# A nanobody against the ribonuclease VapC

Target, VapC from the Terrabacteria group: MRAVFVDTSALVALKNKSNTNHLEASRCFQELLATGTRLITTNFVFDETYTLLQRRMNHEVAVEFGKTLRASEIIRYLRITKELEDKAWEIAVKYKDKSFSFTDCTSFAVMESLGIREAFAFDECFGQFGLQVVP

Starting nanobody: DVQLVESGGGLVQPGGSLRLSCAASESLSNILGVAWYRQGPGEQRELVAVIIWDGSPLYADSVKGRFTISRDNAKNMVYLLMSNLRPEDTAVYYCNRSARDPWGQGTQVTVSS

Folding the sequences together gives this model.
């Protein structure tokens, strides 16, 4: 069964119709849903996405996003554990030549722990970590 | 656990129209997207159309320009308006949030003279 990690850059592209990647993100998301792909994200991605939407758009958009994601049964919403935070820290320390945010490192840790090799993202960091990126 | 129930199928002549309905057991505002699929006799189930939370639609090439997917949040309904129907559109039609969810009974559409 195909599983895809959903990154902040994809969620922002989906929610902001003015985002350069909006149309491509919408098409990709529709195809992922229609093919029954397992979609996974985390509370760290939620935090980052909510904060960006509130700052770059407005409070109403950010809250609407939060209600939709928190109520969803289709995107599996994982909480980052202490074990996953520790793995994310190790990744951050190891990849000194890369500009990975800590949220990115937690995403990589989740993906490695669950054997997920694909990310729905518009961020080059996932490819730099050796993961496949969609679209 | 969200349940989606299909209705609105029937017998129609080629060139005719039908509107299928997909009734959701909870608010559509909590559902990321709904897709229509169909399965003809002896065929595998195939995607027809998708609508996501912002109303954006996606259509299979075989139905573009003939079918319209829409949603009514107040009624918790997703619709598939099928126009200019052809015999090859004959199938059981299903709506679902994801291909991973259990399938409903479906609604039969038959396009025949």
């Amino acid at each position: 069964m195909r599983a895809v990690f959903v990154d902040t850059s994809a969620l922002v592209a989906l929610k902001n119709k003015s985002n350069t990647n909006h149309l491509e993100a919408s098409r990709c998301f529709q195809e992922l849903l229609a093919t029954g792909t397992r979609l996974i994200t985390t509370n760290f991605v939620f935090d980052e996405t909510y904060t960006l939407l509130q700052r770059r758009m407005n409070h109403e958009v950010a809250v609407e996003f939060g209600k939709t994601l928190r109520a969803s049964e289709i995107i599996r919403y994982l909480r980052i554990t202490k074990e996953l935070e520790d793995k994310a820290w190790e990744i951050a320390v190891k990849y000194k030549d890369k500009s990975f945010s800590f949220t990115d490192c937690t995403s990589f840790a989740v993906m490695e722990s669950l054997g997920i090799r694909e990310a729905f993202a518009f961020d080059e960091c996932f490819g730099q970590f050796g993961l496949q990126v969609v679209p | 656990d969200v349940q989606l129930v299909e209705s609105g199928g029937g017998l129609v002549q080629p060139g005719g129209s039908l509107r299928l309905s997909c009734a959701a057991s909870e608010s559509l505002s909590n559902i990321l997207g709904v897709a229509w699929y169909r399965q003809g006799p002896g065929e595998q189930r195939e995607l027809v159309a998708v609508i996501i939370w912002d109303g954006s639609p996606l259509y299979a090439d075989s139905v573009k320009g003939r079918f319209t997917i829409s949603r009514d949040n107040a009624k918790n309904m997703v619709y598939l308006l099928m126009s200019n129907l052809r015999p090859e559109d004959t199938a059981v039609y299903y709506c679902n949030r994801s291909a991973r969810d259990p399938w409903g009974q479906g609604t039969q559409v038959t396009v025949s003279s």

## The site

The nanobody covers a helical face of VapC and its adjoining loops. CDR2 lies against target L14, K15, F29 and Q30, CDR1 meets the largely hydrophobic patch around T68 and I75, and CDR3 reaches G36, E73 and I74. The binder's framework rests on target A34.

All structures and binding outcomes here come from computation, not measurement. Numbering is sequential along each chain and follows no antibody scheme. Each design carries substitutions in the binder and is compared with the incumbent, the best design up to that point.

## The helices and their flanks

The first design combines L58R in CDR2 with S98G in CDR3, and its predicted affinity is much higher. L58 only packs against target Q30; arginine keeps that contact and adds a hydrogen bond to the backbone of target R27. Where S98 merely grazes the surface, glycine makes a backbone hydrogen bond with target G36, perhaps because it lets the loop settle closer. Either substitution could account for the gain, and both are carried forward.

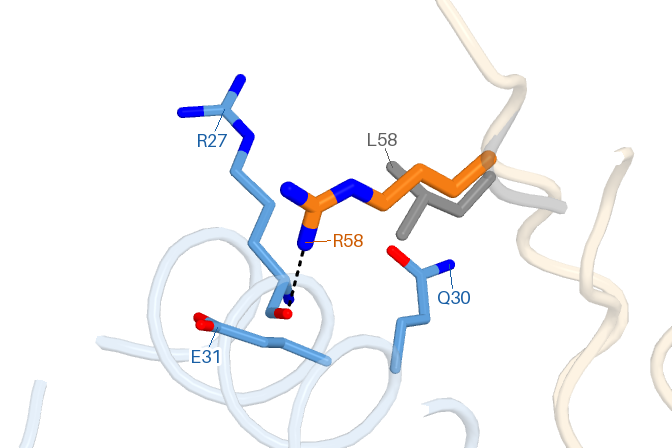
L58R beside target R27, Q30 and E31, with the old side chain in gray, the new one in orange and the target's residues in blue. Here and below, any dashes link polar atoms that lie close in one sampled model; a bond that most other predictions lack is treated as absent in the text.

Adding N30V in CDR1 and W53F in CDR2 is predicted to strengthen binding. N30 only brushes target T68, whereas valine packs on A71, a natural nonpolar partner. Phenylalanine keeps the tryptophan's contacts with target L14 and K15 but exchanges T68 for F29, which may suit the smaller ring. Binder S56 gains a hydrogen bond to target Q30, while binder S29 loses one to T68. This design becomes the incumbent.

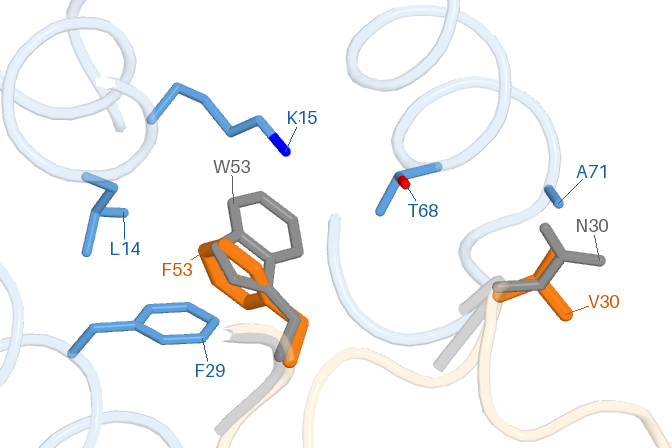
W53F and N30V with target L14, K15, F29, T68 and A71.

## Around target T35 and G36

With A99N and D101E in CDR3, predicted affinity is essentially unchanged. Asparagine packs on target T35 and hydrogen-bonds to its backbone, where alanine hardly makes contact. Neither acid at position 101 engages the target steadily. The new bond may only replace one made with water, and the incumbent stands.

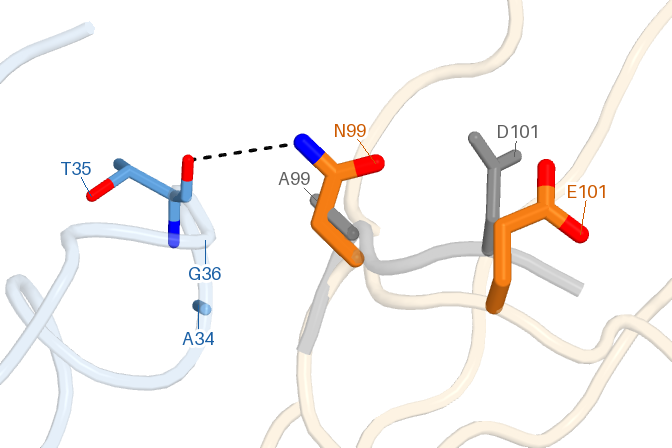
A99N and D101E, shown with target A34, T35 and G36.

The pairing of P57H in CDR2 with R100Y in CDR3 is predicted to weaken binding greatly. Binder R100 hydrogen-bonds to the backbone of target L33 and T37 and packs on G36 and I74. Tyrosine instead lies against R38, L39, E73, I74 and R76, bonding to the L39 backbone. Meanwhile, binder positions 56 and 57 lose their backbone bonds to target Q30, and R58 loses its bond to R27. The new contacts apparently cannot repay these losses, and neither substitution is kept.

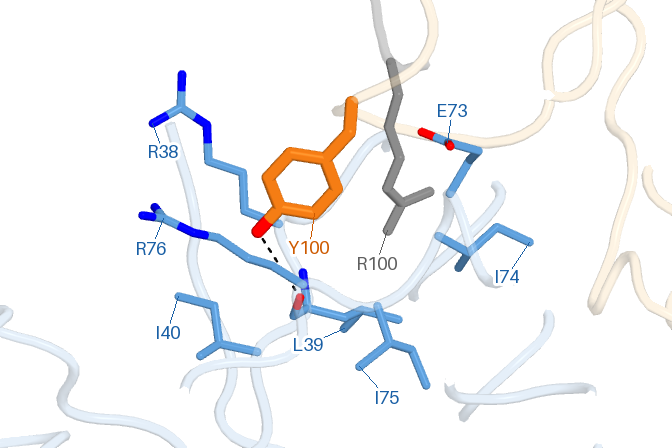
R100Y among target R38, L39, E73, I74 and R76, with the old binder laid onto the new pose.

D54N in CDR2 together with A99G leaves predicted affinity about level. D54 sits loosely near target K17, H22 and S26, while asparagine hydrogen-bonds to S26 and the L14 backbone. Glycine at 99 is as peripheral as alanine. Binder S56 loses a bond to target Q30, so the polar gains and losses may cancel. The incumbent is retained.

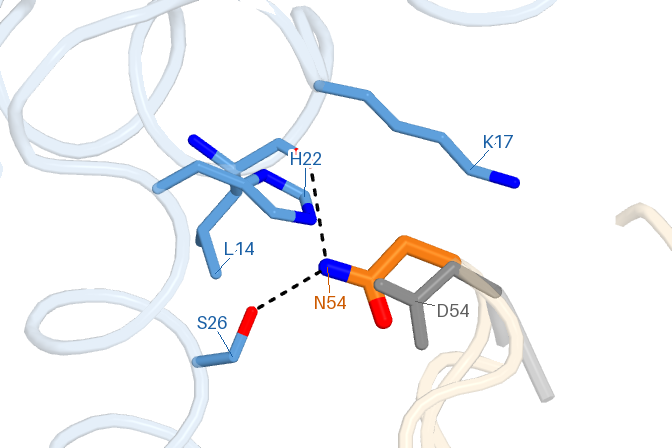
D54N near target L14, K17, H22 and S26.

Predicted affinity is far lower for R58S with R100F. No reliable pose emerges, so the new contacts are unknown. Serine is probably too short to reach the target R27 backbone, and phenylalanine's side chain cannot donate the hydrogen bonds that R100 supplies.

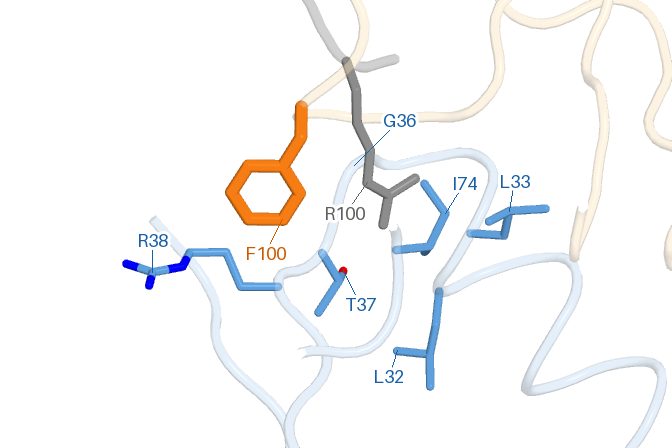
R100F near target L33, G36, T37 and I74, with the variant laid onto the incumbent's pose.

## The Q30 face and its margins

I52L and S56L, both in CDR2, are predicted to weaken binding sharply. Leucine at 52 touches the same target residues as isoleucine: S26, F29 and Q30. Leucine at 56 packs on S26 and keeps the backbone bond to Q30, but lacks serine's hydrogen-bonding hydroxyl. Binder F53 also leaves target F29, and R58 loses its bond to R27, suggesting that the altered shapes unsettle the whole loop.

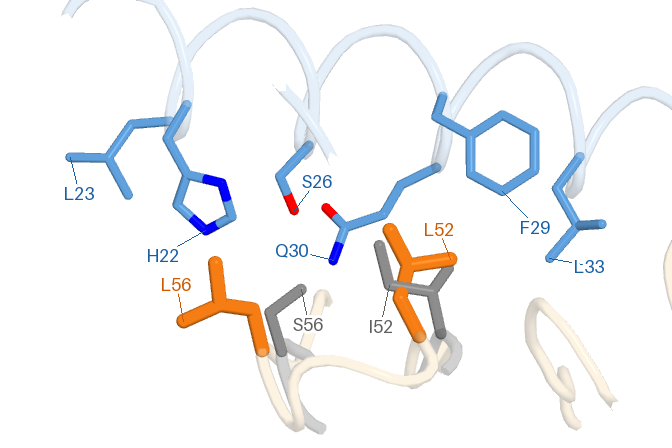
I52L and S56L against target S26, F29 and Q30.

The reversion V30N, accompanied by A99N, makes little difference to predicted affinity. Position 30 loses its packing on target A71, and N99 again bonds to the T35 backbone. Since A99N also appears in an earlier neutral design, valine probably contributes little, which points indirectly to W53F as the source of that pair's gain. The incumbent stays.

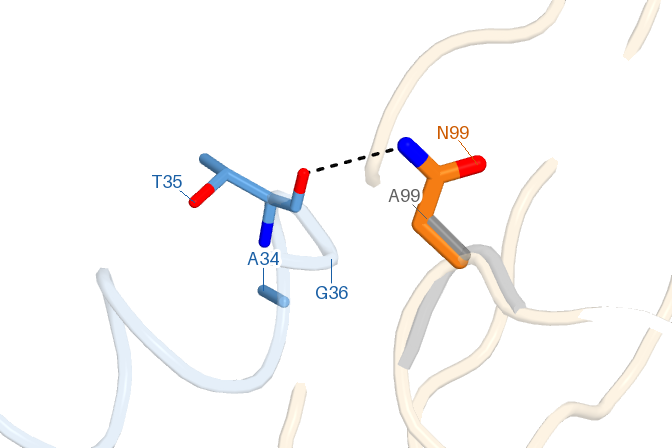
A99N beside target A34, T35 and G36.

For P57T with A99R, predicted affinity again holds roughly steady. Arginine packs on target T35 and bonds to the A34 backbone, while binder positions 56 and 57 give up their backbone bonds to Q30. Gain and loss may offset each other, or both may be small. Neither substitution is adopted.

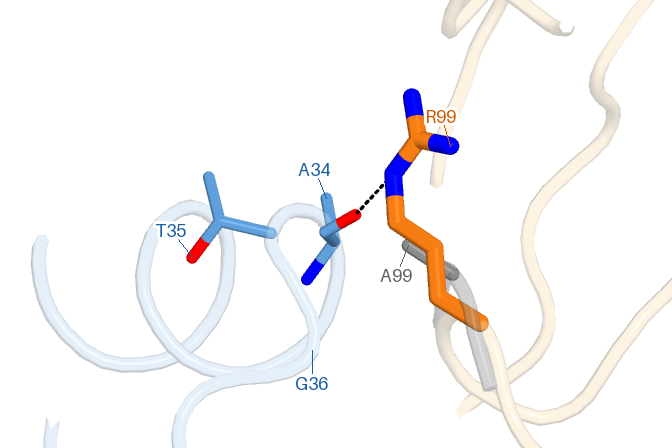
A99R with target A34, T35 and G36.

## Between target F29 and I74

Combining I52Y with R97I in CDR3 gives a much lower predicted affinity, and the complex cannot be modelled with confidence. Tyrosine may be too bulky for the space that isoleucine fills against target F29 and Q30. Isoleucine at 97 cannot reproduce the arginine's salt bridge with target E73.

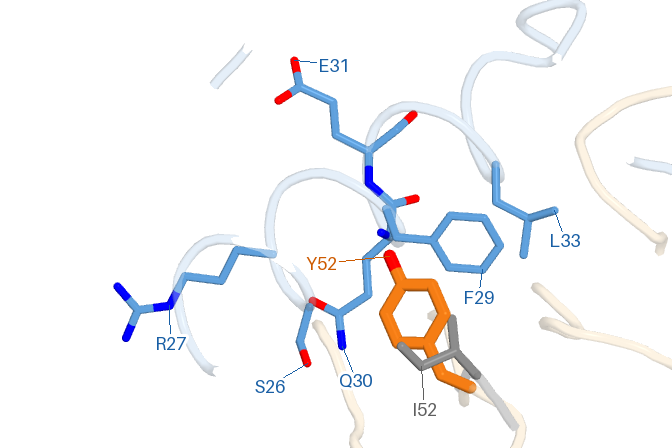
I52Y near target S26, F29 and Q30, with the variant laid onto the incumbent's pose.

D54L with R100Y is predicted to weaken binding severely, leaving no dependable pose. Leucine puts a nonpolar group near the polar target residues K17, H22 and S26. Tyrosine again displaces the arginine that bonds to the target backbone, a plausible common cause for the two designs that share it.

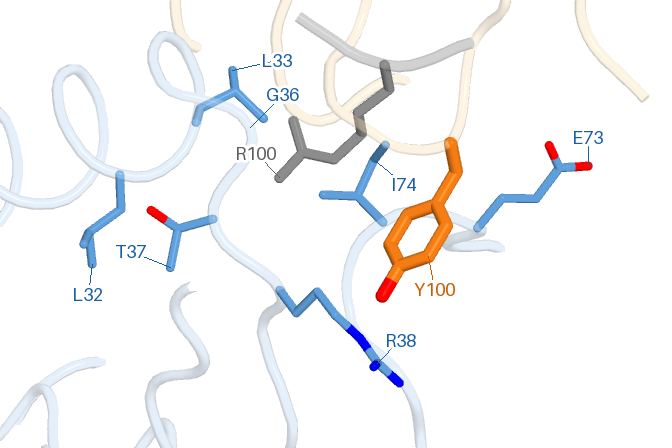
R100Y near target L33, G36, T37 and I74, with the variant laid onto the incumbent's pose.

When G33E in CDR1 accompanies R58Y, predicted affinity is far lower and the placement of the binder is uncertain. Binder G33 lies just at the surface of target L33, so glutamate may force both bulk and charge against a hydrophobic side chain. Tyrosine at 58 might still pack on target Q30, but its rigid ring is a poor copy of arginine's flexible hydrogen-bond donor.

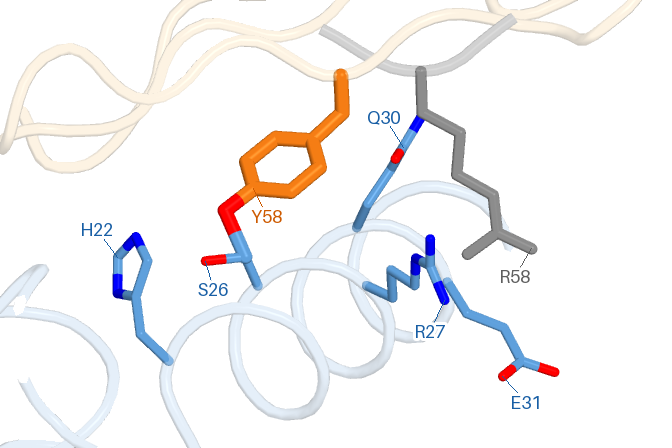
R58Y with target S26, R27, Q30 and E31.

The CDR3 pair R97G and R100Y yields much lower predicted affinity. Glycine forfeits the salt bridge to target E73 and most of the packing on I74. Tyrosine lies against target R38 and the stretch from E73 to R76, bonding to the L39 backbone in place of L33 and T37. Broad aromatic contact does not appear to compensate for removing both arginines.

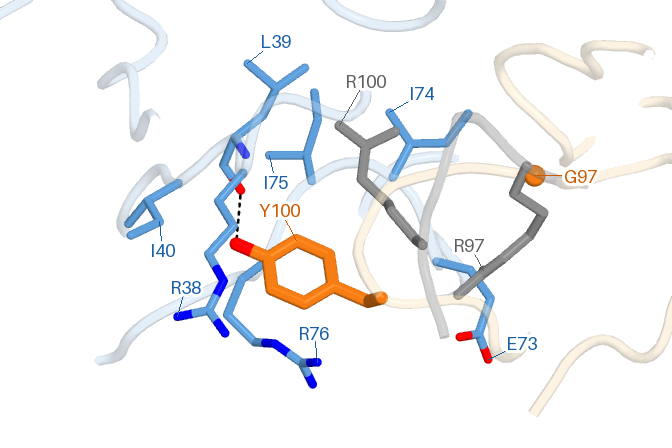
R100Y and R97G with target R38, L39, E73, I74 and R76, the old binder laid onto the new pose.

R97K with G98V is predicted to weaken binding markedly, and no trustworthy pose is found. Lysine preserves the charge facing target E73, but not arginine's reach or flat guanidinium group. Valine may crowd the loop or forbid a backbone shape that glycine allows. Charge alone is evidently insufficient to protect this pair, though either substitution could be responsible.

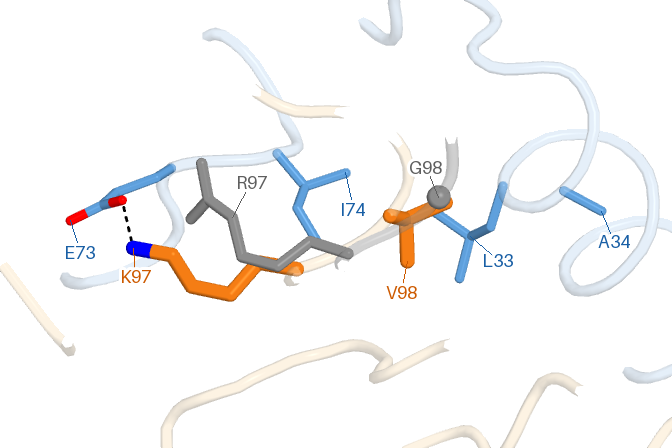
R97K and G98V beside target L33, A34, E73 and I74.

## The hydrophobic patch and the backbone edge

Predicted affinity is substantially lower with L32F in CDR1 and R100D. Binder L32 packs on target F29, T68, I74 and I75; phenylalanine loses I74 and reaches L69 and S72. Aspartate forms a salt bridge with target R38 but cannot donate arginine's bonds to the backbone. Binder S56 and R58 also lose hydrogen bonds, so an attractive new charge pair seems to come at the expense of the wider fit.

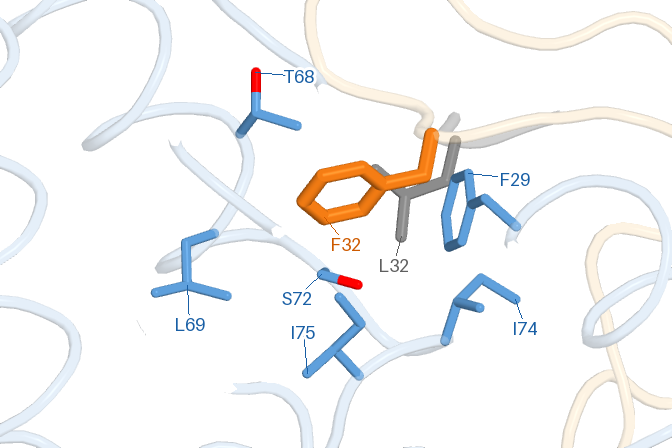
L32F among target F29, T68, L69, S72, I74 and I75.

A design bearing D54P and R100Q is predicted to weaken binding greatly, with no well-defined pose. Proline may distort the CDR2 turn next to binder F53. Glutamine can donate hydrogen bonds, but is shorter than arginine and may not reach the target backbone at L33 and T37.

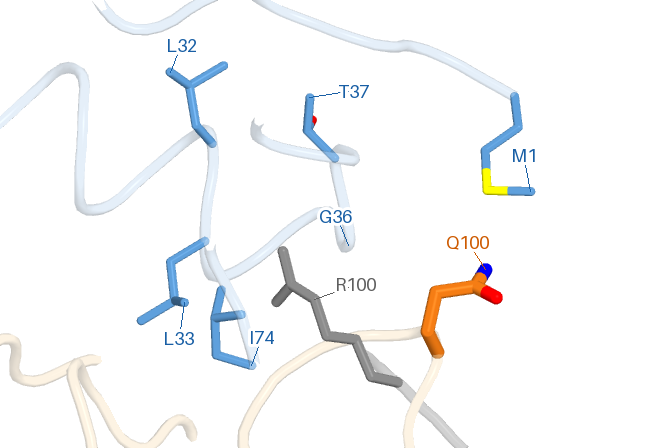
R100Q near target L33, G36, T37 and I74, with the variant laid onto the incumbent's pose.

G33D plus R97G brings a far lower predicted affinity and no convincing model of the complex. Aspartate would place a charge beside target L33, while glycine removes the partner of target E73. Both effects are plausible, and this design cannot separate them.

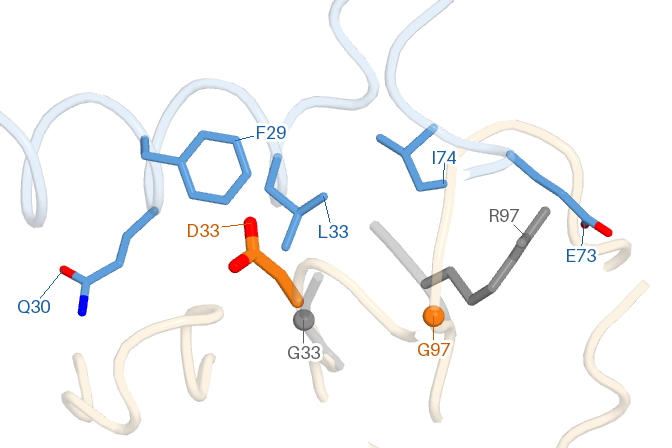
R97G and G33D near target F29, L33, E73 and I74, with the variant laid onto the incumbent's pose.

R58G with R100E is likewise predicted to weaken binding heavily, and the pose is unresolved. Glycine has no side chain to meet target R27 or Q30, and glutamate would likely face backbone carbonyls that need a donor.

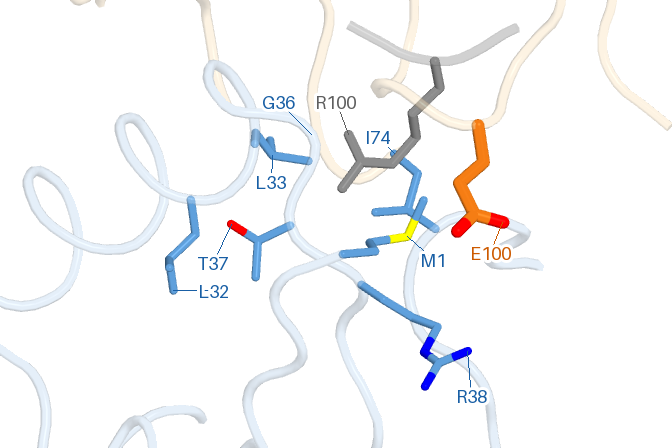
R100E with target L33, G36, T37, R38 and I74.

## What VapC wants from a binder

The best design overall carries N30V, W53F, L58R and S98G. Its modelled interface is confident, and its predicted affinity is much higher than that of the starting nanobody.

Final sequence: DVQLVESGGGLVQPGGSLRLSCAASESLSVILGVAWYRQGPGEQRELVAVIIFDGSPRYADSVKGRFTISRDNAKNMVYLLMSNLRPEDTAVYYCNRGARDPWGQGTQVTVSS

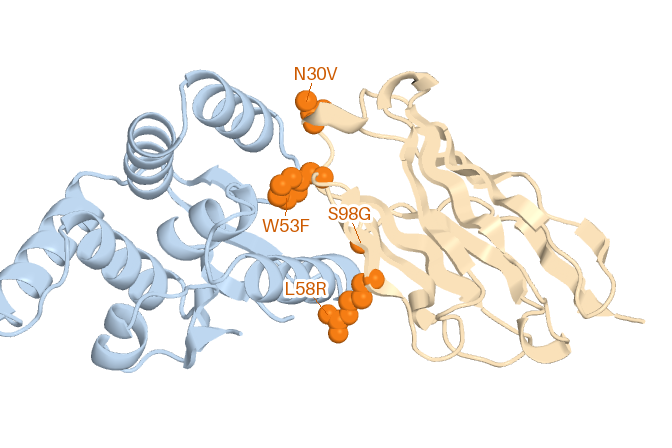
The final complex, with the target in pale blue, the binder in pale orange and the side chains that differ from the start as orange spheres.

The predictions favor a hydrophobic center bordered by long hydrogen-bond donors. Binder L32, I52 and F53 gather around target F29, and the small hydroxyl of S56 meets Q30. Binder R58 bonds to the target R27 backbone, R97 pairs with E73, and R100 bonds to the backbone of L33 and T37. Every design that replaces one of these arginines has far lower predicted affinity, although each carries a second substitution, so individual contributions remain inferred.

The predictions also favor glycine at binder positions 33 and 98, while positions 30, 99 and 101 appear tolerant. They argue against acids beside target L33, larger side chains at binder 32, 52 and 56, and new peripheral contacts gained by sacrificing the arginines' hydrogen bonds.